Designing a minibinder against a bacterial DUF2190 family protein

A single aspartate is the only charged residue at the chosen site on this bacterial DUF2190 family protein. Around it lie strands and loops rich in threonine, alanine and valine. All structures here are modelled, and the effects on binding are computed estimates that no experiment has tested.

Target sequence: MKHQPFHFSDNRGVKKMSEIKSDFIENIENGKMNYGDVAGGRLRLYRGEIDLSEKTVAAGDTVKMLILPEKGKVVSRRFGATVSLGTSTVSVGDGTTAQKYRAVAVKTDSTPEELLSPDAEACGETYVLTVATANLPTAGKIWIDALVADV

Starting binder, 69 residues: SDDDDEDDEDEYRLRNFIEILRAFLKNPGKITDEQFETFEKLLEKYKNTDSYEEFKELFEELKEKKEKQ

Co-folded model of the target and the binder:
Amino acid sequence: MKHQPFHFSDNRGVKKMSEIKSDFIENIENGKMNYGDVAGGRLRLYRGEIDLSEKTVAAGDTVKMLILPEKGKVVSRRFGATVSLGTSTVSVGDGTTAQKYRAVAVKTDSTPEELLSPDAEACGETYVLTVATANLPTAGKIWIDALVADV
Amino acid sequence: SDDDDEDDEDEYRLRNFIEILRAFLKNPGKITDEQFETFEKLLEKYKNTDSYEEFKELFEELKEKKEKQ
Repeated sequence: MKHQPFHFSDNRGVKKMSEIKSDFIENIENGKMNYGDVAGGRLRLYRGEIDLSEKTVAAGDTVKMLILPEKGKVVSRRFGATVSLGTSTVSVGDGTTAQKYRAVAVKTDSTPEELLSPDAEACGETYVLTVATANLPTAGKIWIDALVADV
Repeated sequence: SDDDDEDDEDEYRLRNFIEILRAFLKNPGKITDEQFETFEKLLEKYKNTDSYEEFKELFEELKEKKEKQ
């Protein structure tokens, strides 16, 4: 601030927009606490990983990747592969709904893919891949990770 | 143990593949021989499950679409 004044400090002549505030901001302004699931609480990473050179995954398989503990709020979920999975199709579900976290699709790039978050207060999730169309390759790794916040 | 827990797992696995097969039938696209053979194998694997007849009906729909393409 002292070393470099900013041009955005002046709002004279600009129409004032309505200001919408999240619960986080409202709590600060009202002298209330924000709790650890939104305010710097401890995060734990859980990862399920398969080395495809060590375990064969064929079309028609289901793959149990990860079971999260019952306590804690799931903040994020990601699916990744270190190689293209080619023409194989993969869905991510919970063992009863095959596409709960990812609709069936190919995975051809190595960018971690954020999974669907159908329940904002979710805890104790299970992640199961359903593999169709083609066998997975026999090299590289597939993984799911989840960040879980203490509550 | 050996009594009946494996049958419940087979039903859940088949329900997953039923959901996937329904998704494929709704989406346009070429049905490959490899894809067809996968579901054909699954049909045989799960012939003794509660949801087998539902899966078989969907598989016949897949077969019909493959023949038309």

The binder meets the target with two helices. Helix 1 lies across the strands and the loop from G95 to Q99, while helix 2 reaches A59, G60, T133 and A134. Below, residues numbered 42 or lower belong to the binder, and those numbered 59 or higher to the target. Each design is compared with the current lead, initially the starting binder.

1. The binder's E34, in helix 2, rests against target A134. What effect does E34→L have on predicted affinity? Prediction: Affinity drops sharply, and the mutation is discarded. No reliable bound structure emerges, so contacts cannot explain the loss. Leucine may be too hydrophobic for this spot beside a target loop.

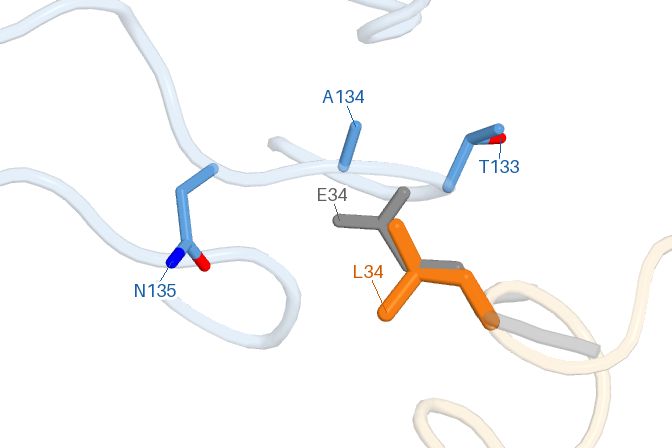
E34→L, overlaid on the earlier pose near T133, A134 and N135, with the old side chain gray, the new one orange and target residues blue. In every panel, a dashed line is a polar contact in that particular model; only those that persist from model to model count as bonds in the text.

2. Next door, the binder's Q35 touches target T133. Does the Q35→V variant retain less predicted affinity than the current lead? Prediction: Yes, far less, so Q35 stays. The model cannot place this design with confidence. Valine is shorter than glutamine and branches close to the backbone, so it may lack the reach and suit the helix less well.

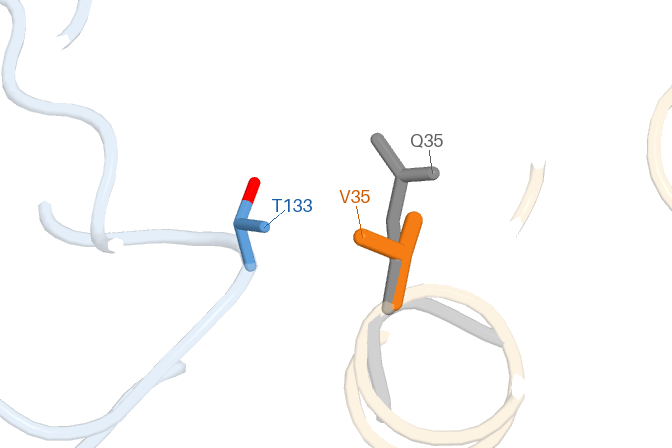
Q35→V, overlaid on the earlier pose beside target T133.

3. In helix 1, the binder's F24 lies against target T89, V104 and A132. Is F24→K a neutral change for modelled binding? Prediction: No, it is highly detrimental and is dropped. The binding arrangement becomes uncertain. These small, uncharged target residues offer a ring something to cover, but probably give lysine's charge no partner.

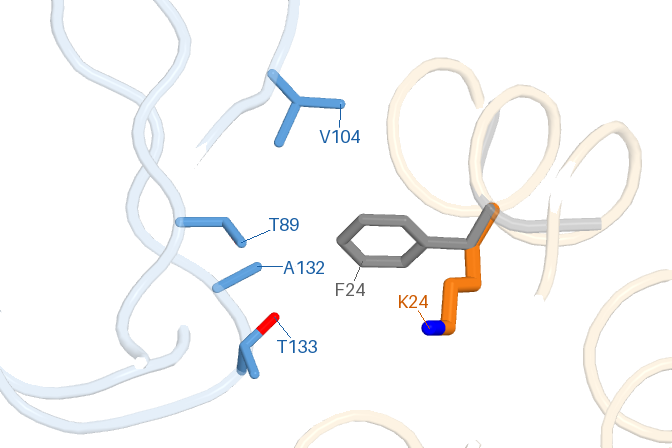
F24→K, overlaid on the earlier pose near target T89, V104, A132 and T133.

4. The binder's N16, in helix 1, hydrogen-bonds to the backbone of target G95 and A98 and also leans on A98. Does N16→L favour or disfavour predicted binding? Prediction: It favours it, and this design becomes the current lead. Leucine gives up the hydrogen bonds and nestles against G95, T96 and A98. Elsewhere, E34 gains a hydrogen bond to T87 and T38 one to the T133 backbone, while Y12 leaves T96 and F24 leaves T89. A nonpolar fit against the loop seems worth more than asparagine's bonds, though the shifts in helix 2 may contribute.

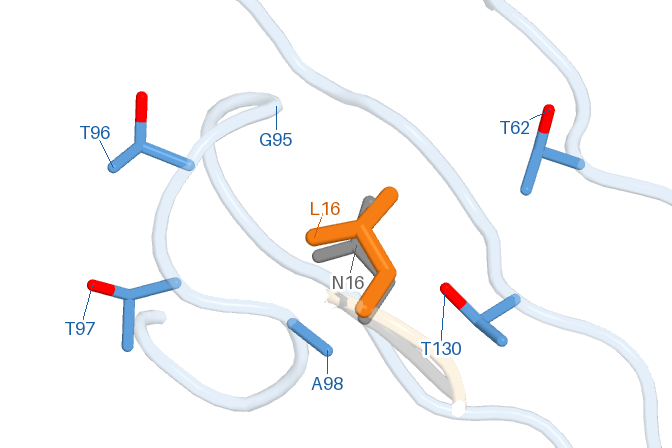
N16→L with target T62, G95, T96, A98 and T130.

5. The binder's I20, in helix 1, sits among target A98, Q99, V104 and T130. Is the design expected to be a worse binder after I20→D? Prediction: Yes, much worse, so I20 remains. Aspartate hydrogen-bonds to S91 and Q99 and still touches V104 and T130, but F17 slips from D61, T62 and T130 toward A132. The new bonds probably cannot repay the cost of taking a charge out of water and displacing F17.

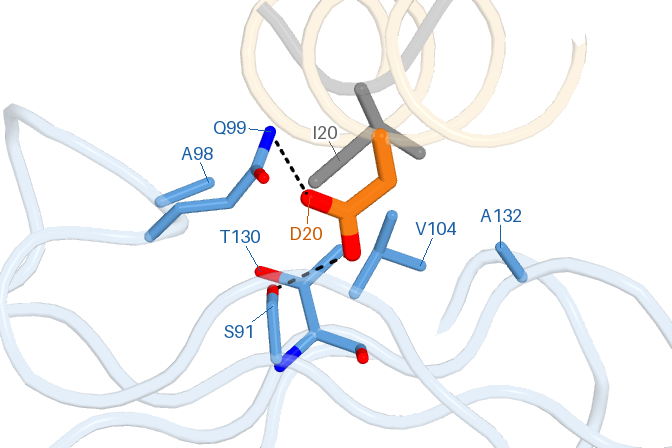
I20→D among target S91, A98, Q99, V104 and T130.

6. One turn along, the binder's A23 only grazes target Q99 and V104. Could A23→P weaken the modelled interaction? Prediction: Yes, it likely weakens it greatly, and it is not kept. No dependable complex is found. Proline lacks the backbone NH that a helix needs, so it may distort the segment carrying I20 and F24.

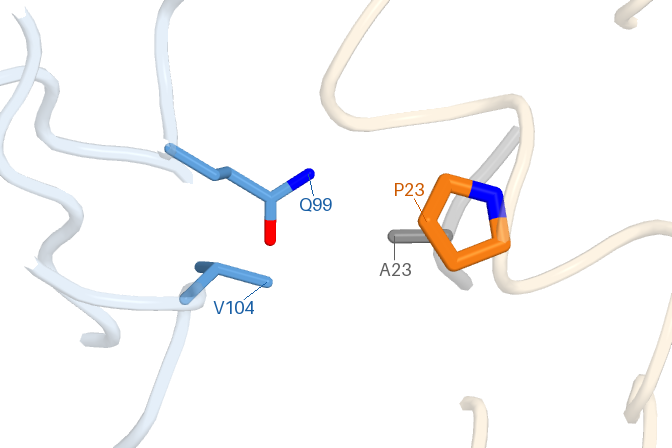
A23→P beside target Q99 and V104.

7. The binder's R13, in helix 1, lies against target T62 and hydrogen-bonds to it. How does R13→E affect predicted affinity? Prediction: Affinity falls steeply, and the mutation is rejected. With no trustworthy pose, the cause is open. T62 adjoins the site's aspartate, D61, which could repel a glutamate.

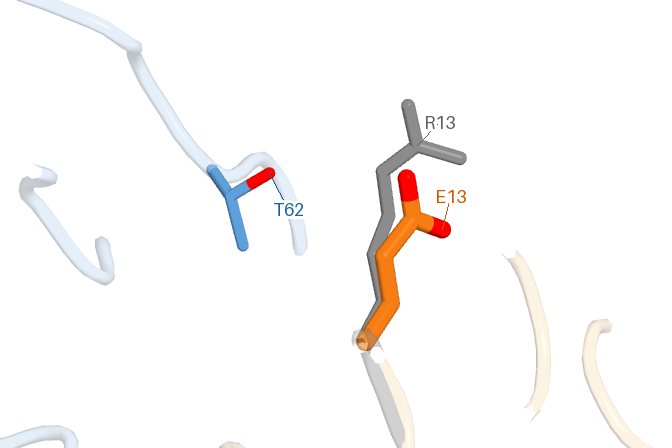
R13→E, overlaid on the earlier pose beside target T62.

8. The current lead still has R13 bonded to target T62. Does the R13→K variant retain less predicted affinity? Prediction: No, it retains about the same, and the lead is unchanged. Lysine makes only glancing contact with T62, so the hydrogen bond looks dispensable. Taken with the glutamate result, this suggests that charge matters more here than the exact contact.

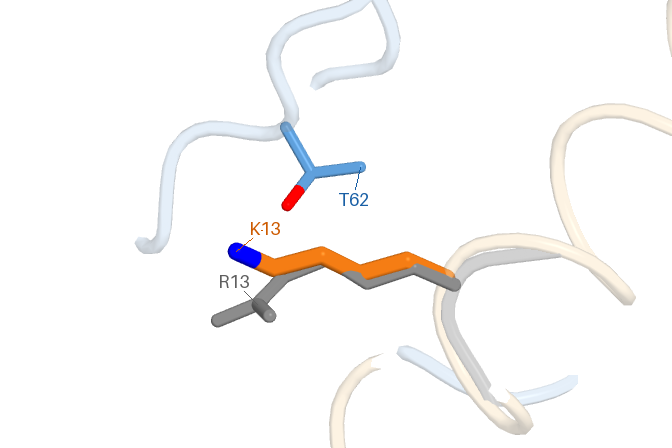
R13→K beside target T62.

9. The binder's F17, in helix 1, spans target G60, D61, T62 and T130. Is F17→V neutral as far as modelled binding goes? Prediction: No, it is detrimental, so F17 stays. Valine reaches only G60, and I20 loses touch with A98 and T130. New contacts from L16 to T62 and from F24 and T38 to T133 do not compensate. Valine is probably too small to cover both strands.

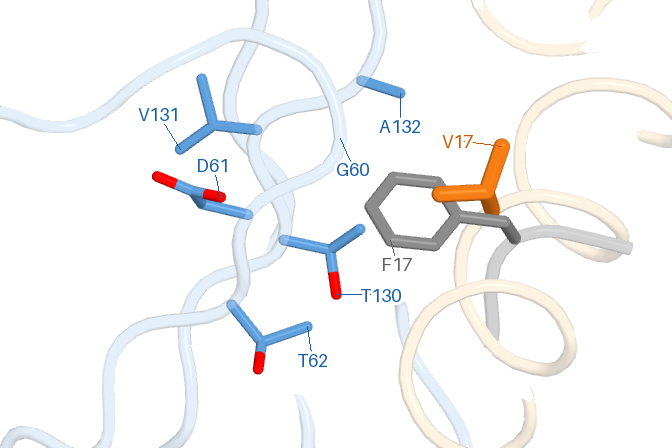
F17→V facing target G60, D61, T62 and T130.

10. In the current lead, the binder's E34 hydrogen-bonds to target T87 and touches T133. Does E34→R favour or disfavour predicted binding? Prediction: Neither, it seems, and E34 is retained. Arginine keeps the T133 contact without the hydrogen bond, while L16 gains T130 and T38 gains A132. Since either charge serves and leucine fared badly in the starting binder, the position may simply need a long, polar side chain.

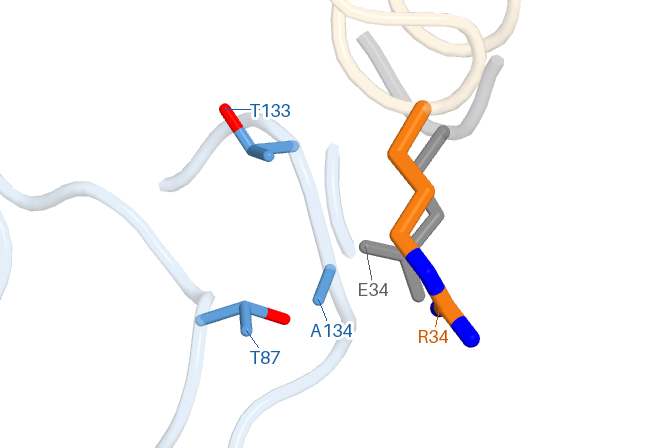
E34→R near target T87, T133 and A134.

11. The binder's I20 still contacts target A98, Q99, V104 and T130. Is the design expected to bind worse after I20→M? Prediction: Yes, far worse, and it is set aside. Its placement on the target is uncertain. Methionine is also nonpolar, but longer and more flexible, which suggests that isoleucine's compact, branched shape matters too.

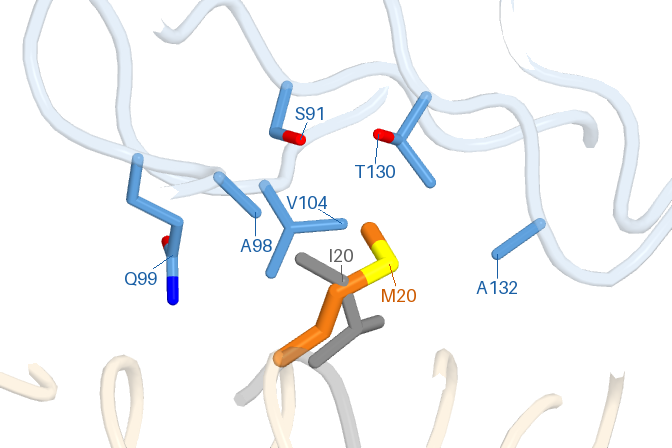
I20→M among target A98, Q99, V104 and T130.

12. With the binder's I20 again in that same patch around target V104, could I20→Q weaken the modelled interaction? Prediction: Yes, it likely weakens it severely, so the lead stands. Again no convincing complex appears. Glutamine combines an unbranched stem like methionine's with a polar tip, so it may miss on both shape and chemistry.

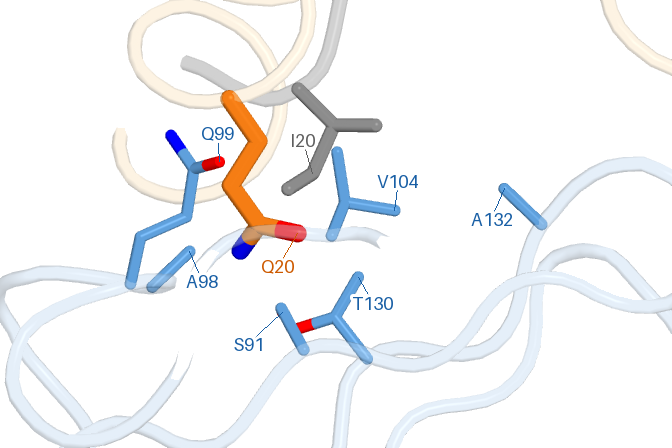
I20→Q, overlaid on the earlier pose among target A98, Q99, V104 and T130.

13. The binder's E19, in helix 1, lies along target T97, A98 and Q99, hydrogen-bonding to the backbone of A98 and Q99 and to the Q99 side chain. What does E19→Q do to predicted affinity? Prediction: Affinity increases, and this design, carrying L16 and Q19, becomes the current lead. Glutamine hydrogen-bonds to the T96 and A98 backbone and stays against T97 and A98. L16 gains T130, F17 gains V131 and T38 gains A132, though E34 loses its bond to T87. An amide can donate as well as accept hydrogen bonds, which plausibly suits this uncharged loop better than a carboxylate does.

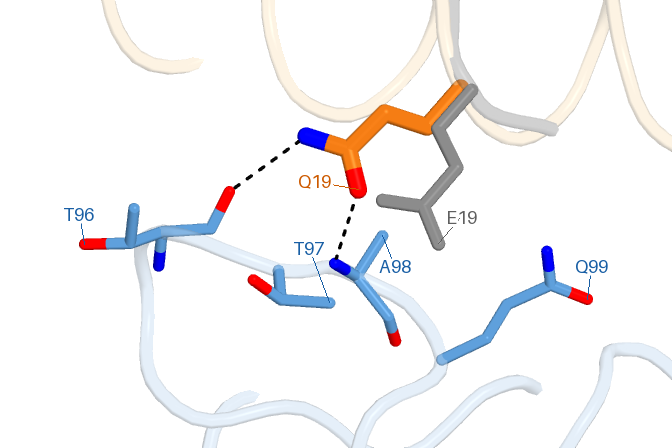
E19→Q along target T96, T97, A98 and Q99.

14. The binder's F17 now covers target G60, D61, T62, T130 and V131. Does the F17→L variant retain less predicted affinity than the current lead? Prediction: Yes, it retains less and is not carried forward. Leucine touches only G60 and A132, and L16 loses G95 and T130. R13 trades T62 for a salt bridge with D61, and Y12 gains T62 and a hydrogen bond to the G95 backbone, but these fall short. As with valine, a smaller aliphatic group seems unable to replace the broad ring.

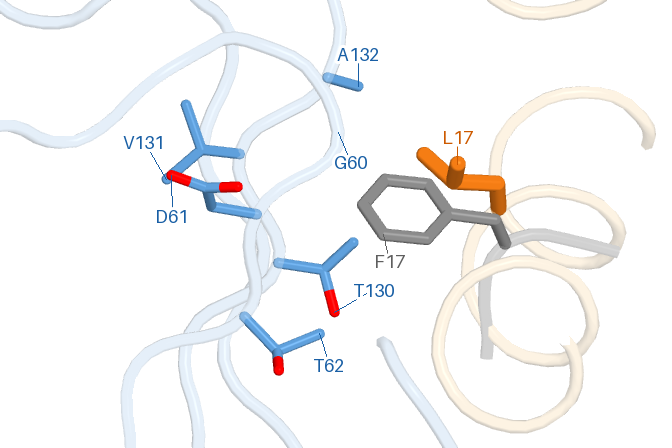
F17→L facing target G60, D61, T62, T130, V131 and A132.

15. With Q19 in place, the binder's I20 keeps its contacts with target A98, Q99, V104 and T130. Is I20→D neutral for modelled binding in this setting? Prediction: No, it is detrimental, though less drastically than before, and I20 stays. Aspartate again hydrogen-bonds to S91 and Q99, while F17 loses D61 and T62 and L16 shifts from T130 to T62. The repeat suggests that a charge here unsettles the neighbouring nonpolar contacts.

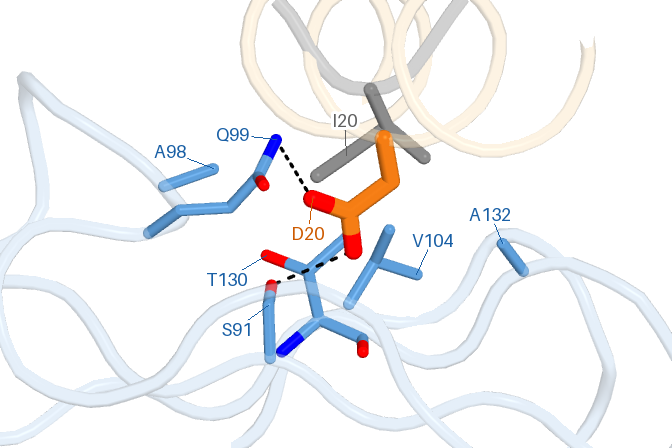
I20→D among target S91, A98, Q99, V104 and T130.

16. The binder's A23 lies just within reach of target Q99 and V104. Does A23→E favour or disfavour predicted binding? Prediction: It strongly disfavours it, so alanine remains. Glutamate presses against both residues and hydrogen-bonds to Q99, while L16 loses G95 and T38 loses A132. These modest changes do not fully explain so large a drop. Crowding a charge against nonpolar V104 may be the cost.

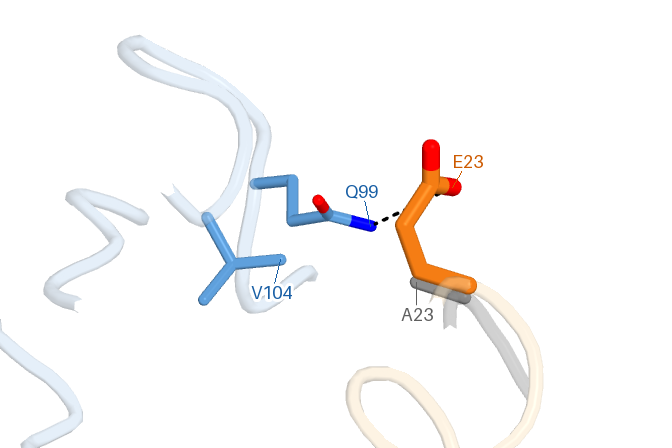
A23→E beside target Q99 and V104.

17. The binder's L16 fits against target G95, T96, A98 and T130. Is the design expected to be a worse binder after L16→F? Prediction: Yes, much worse, and leucine is kept. The model settles on no credible arrangement. A space that takes asparagine and prefers leucine may be too tight for a rigid ring.

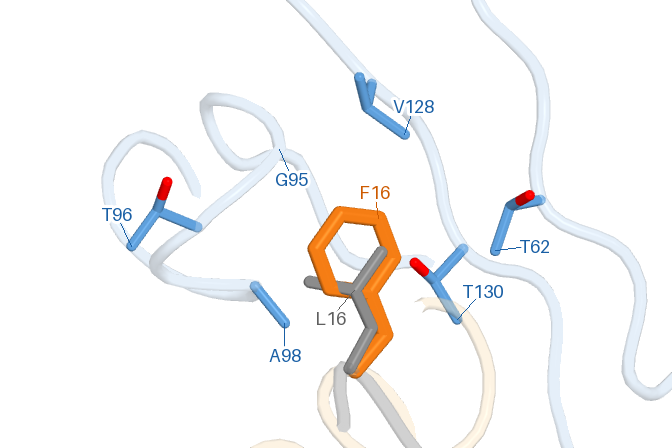
L16→F near target T62, G95, T96, A98 and T130.

The best design overall is design 13, which carries N16→L and E19→Q. It is predicted to bind far better than the starting binder, with a confidently modelled interface.

Final sequence: SDDDDEDDEDEYRLRLFIQILRAFLKNPGKITDEQFETFEKLLEKYKNTDSYEEFKELFEELKEKKEKQ

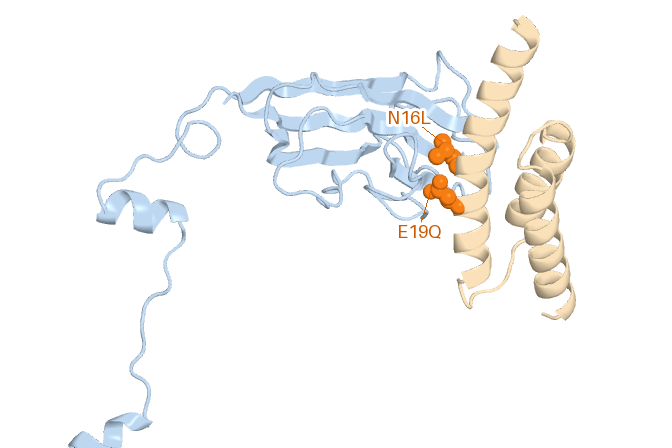
The final complex, with the target pale blue, the binder pale orange and the side chains that differ from the start as orange spheres.

The predictions favour a closely fitted nonpolar face on helix 1. That means leucine at 16 against the target's G95 loop, phenylalanine at 17 across G60 to T62 and T130, isoleucine at 20 between A98, V104 and T130, and phenylalanine at 24 on V104. Around this face, they favour a neutral amide at 19 to bond with the loop backbone, a positive charge at 13 near D61 and T62, and a small alanine at 23. In helix 2, they favour glutamine over valine at 35 and a long polar residue of either charge at 34, both beside T133. T38 and L42 also touch the target but were never varied.

The changes to avoid, by these predictions, are a ring at 16, smaller side chains at 17, aspartate or unbranched substitutes at 20, proline or glutamate at 23, lysine at 24, an acid at 13 and leucine at 34. New hydrogen bonds at 20 and 23 do not rescue a design, so on this mostly uncharged surface the models appear to reward fit first.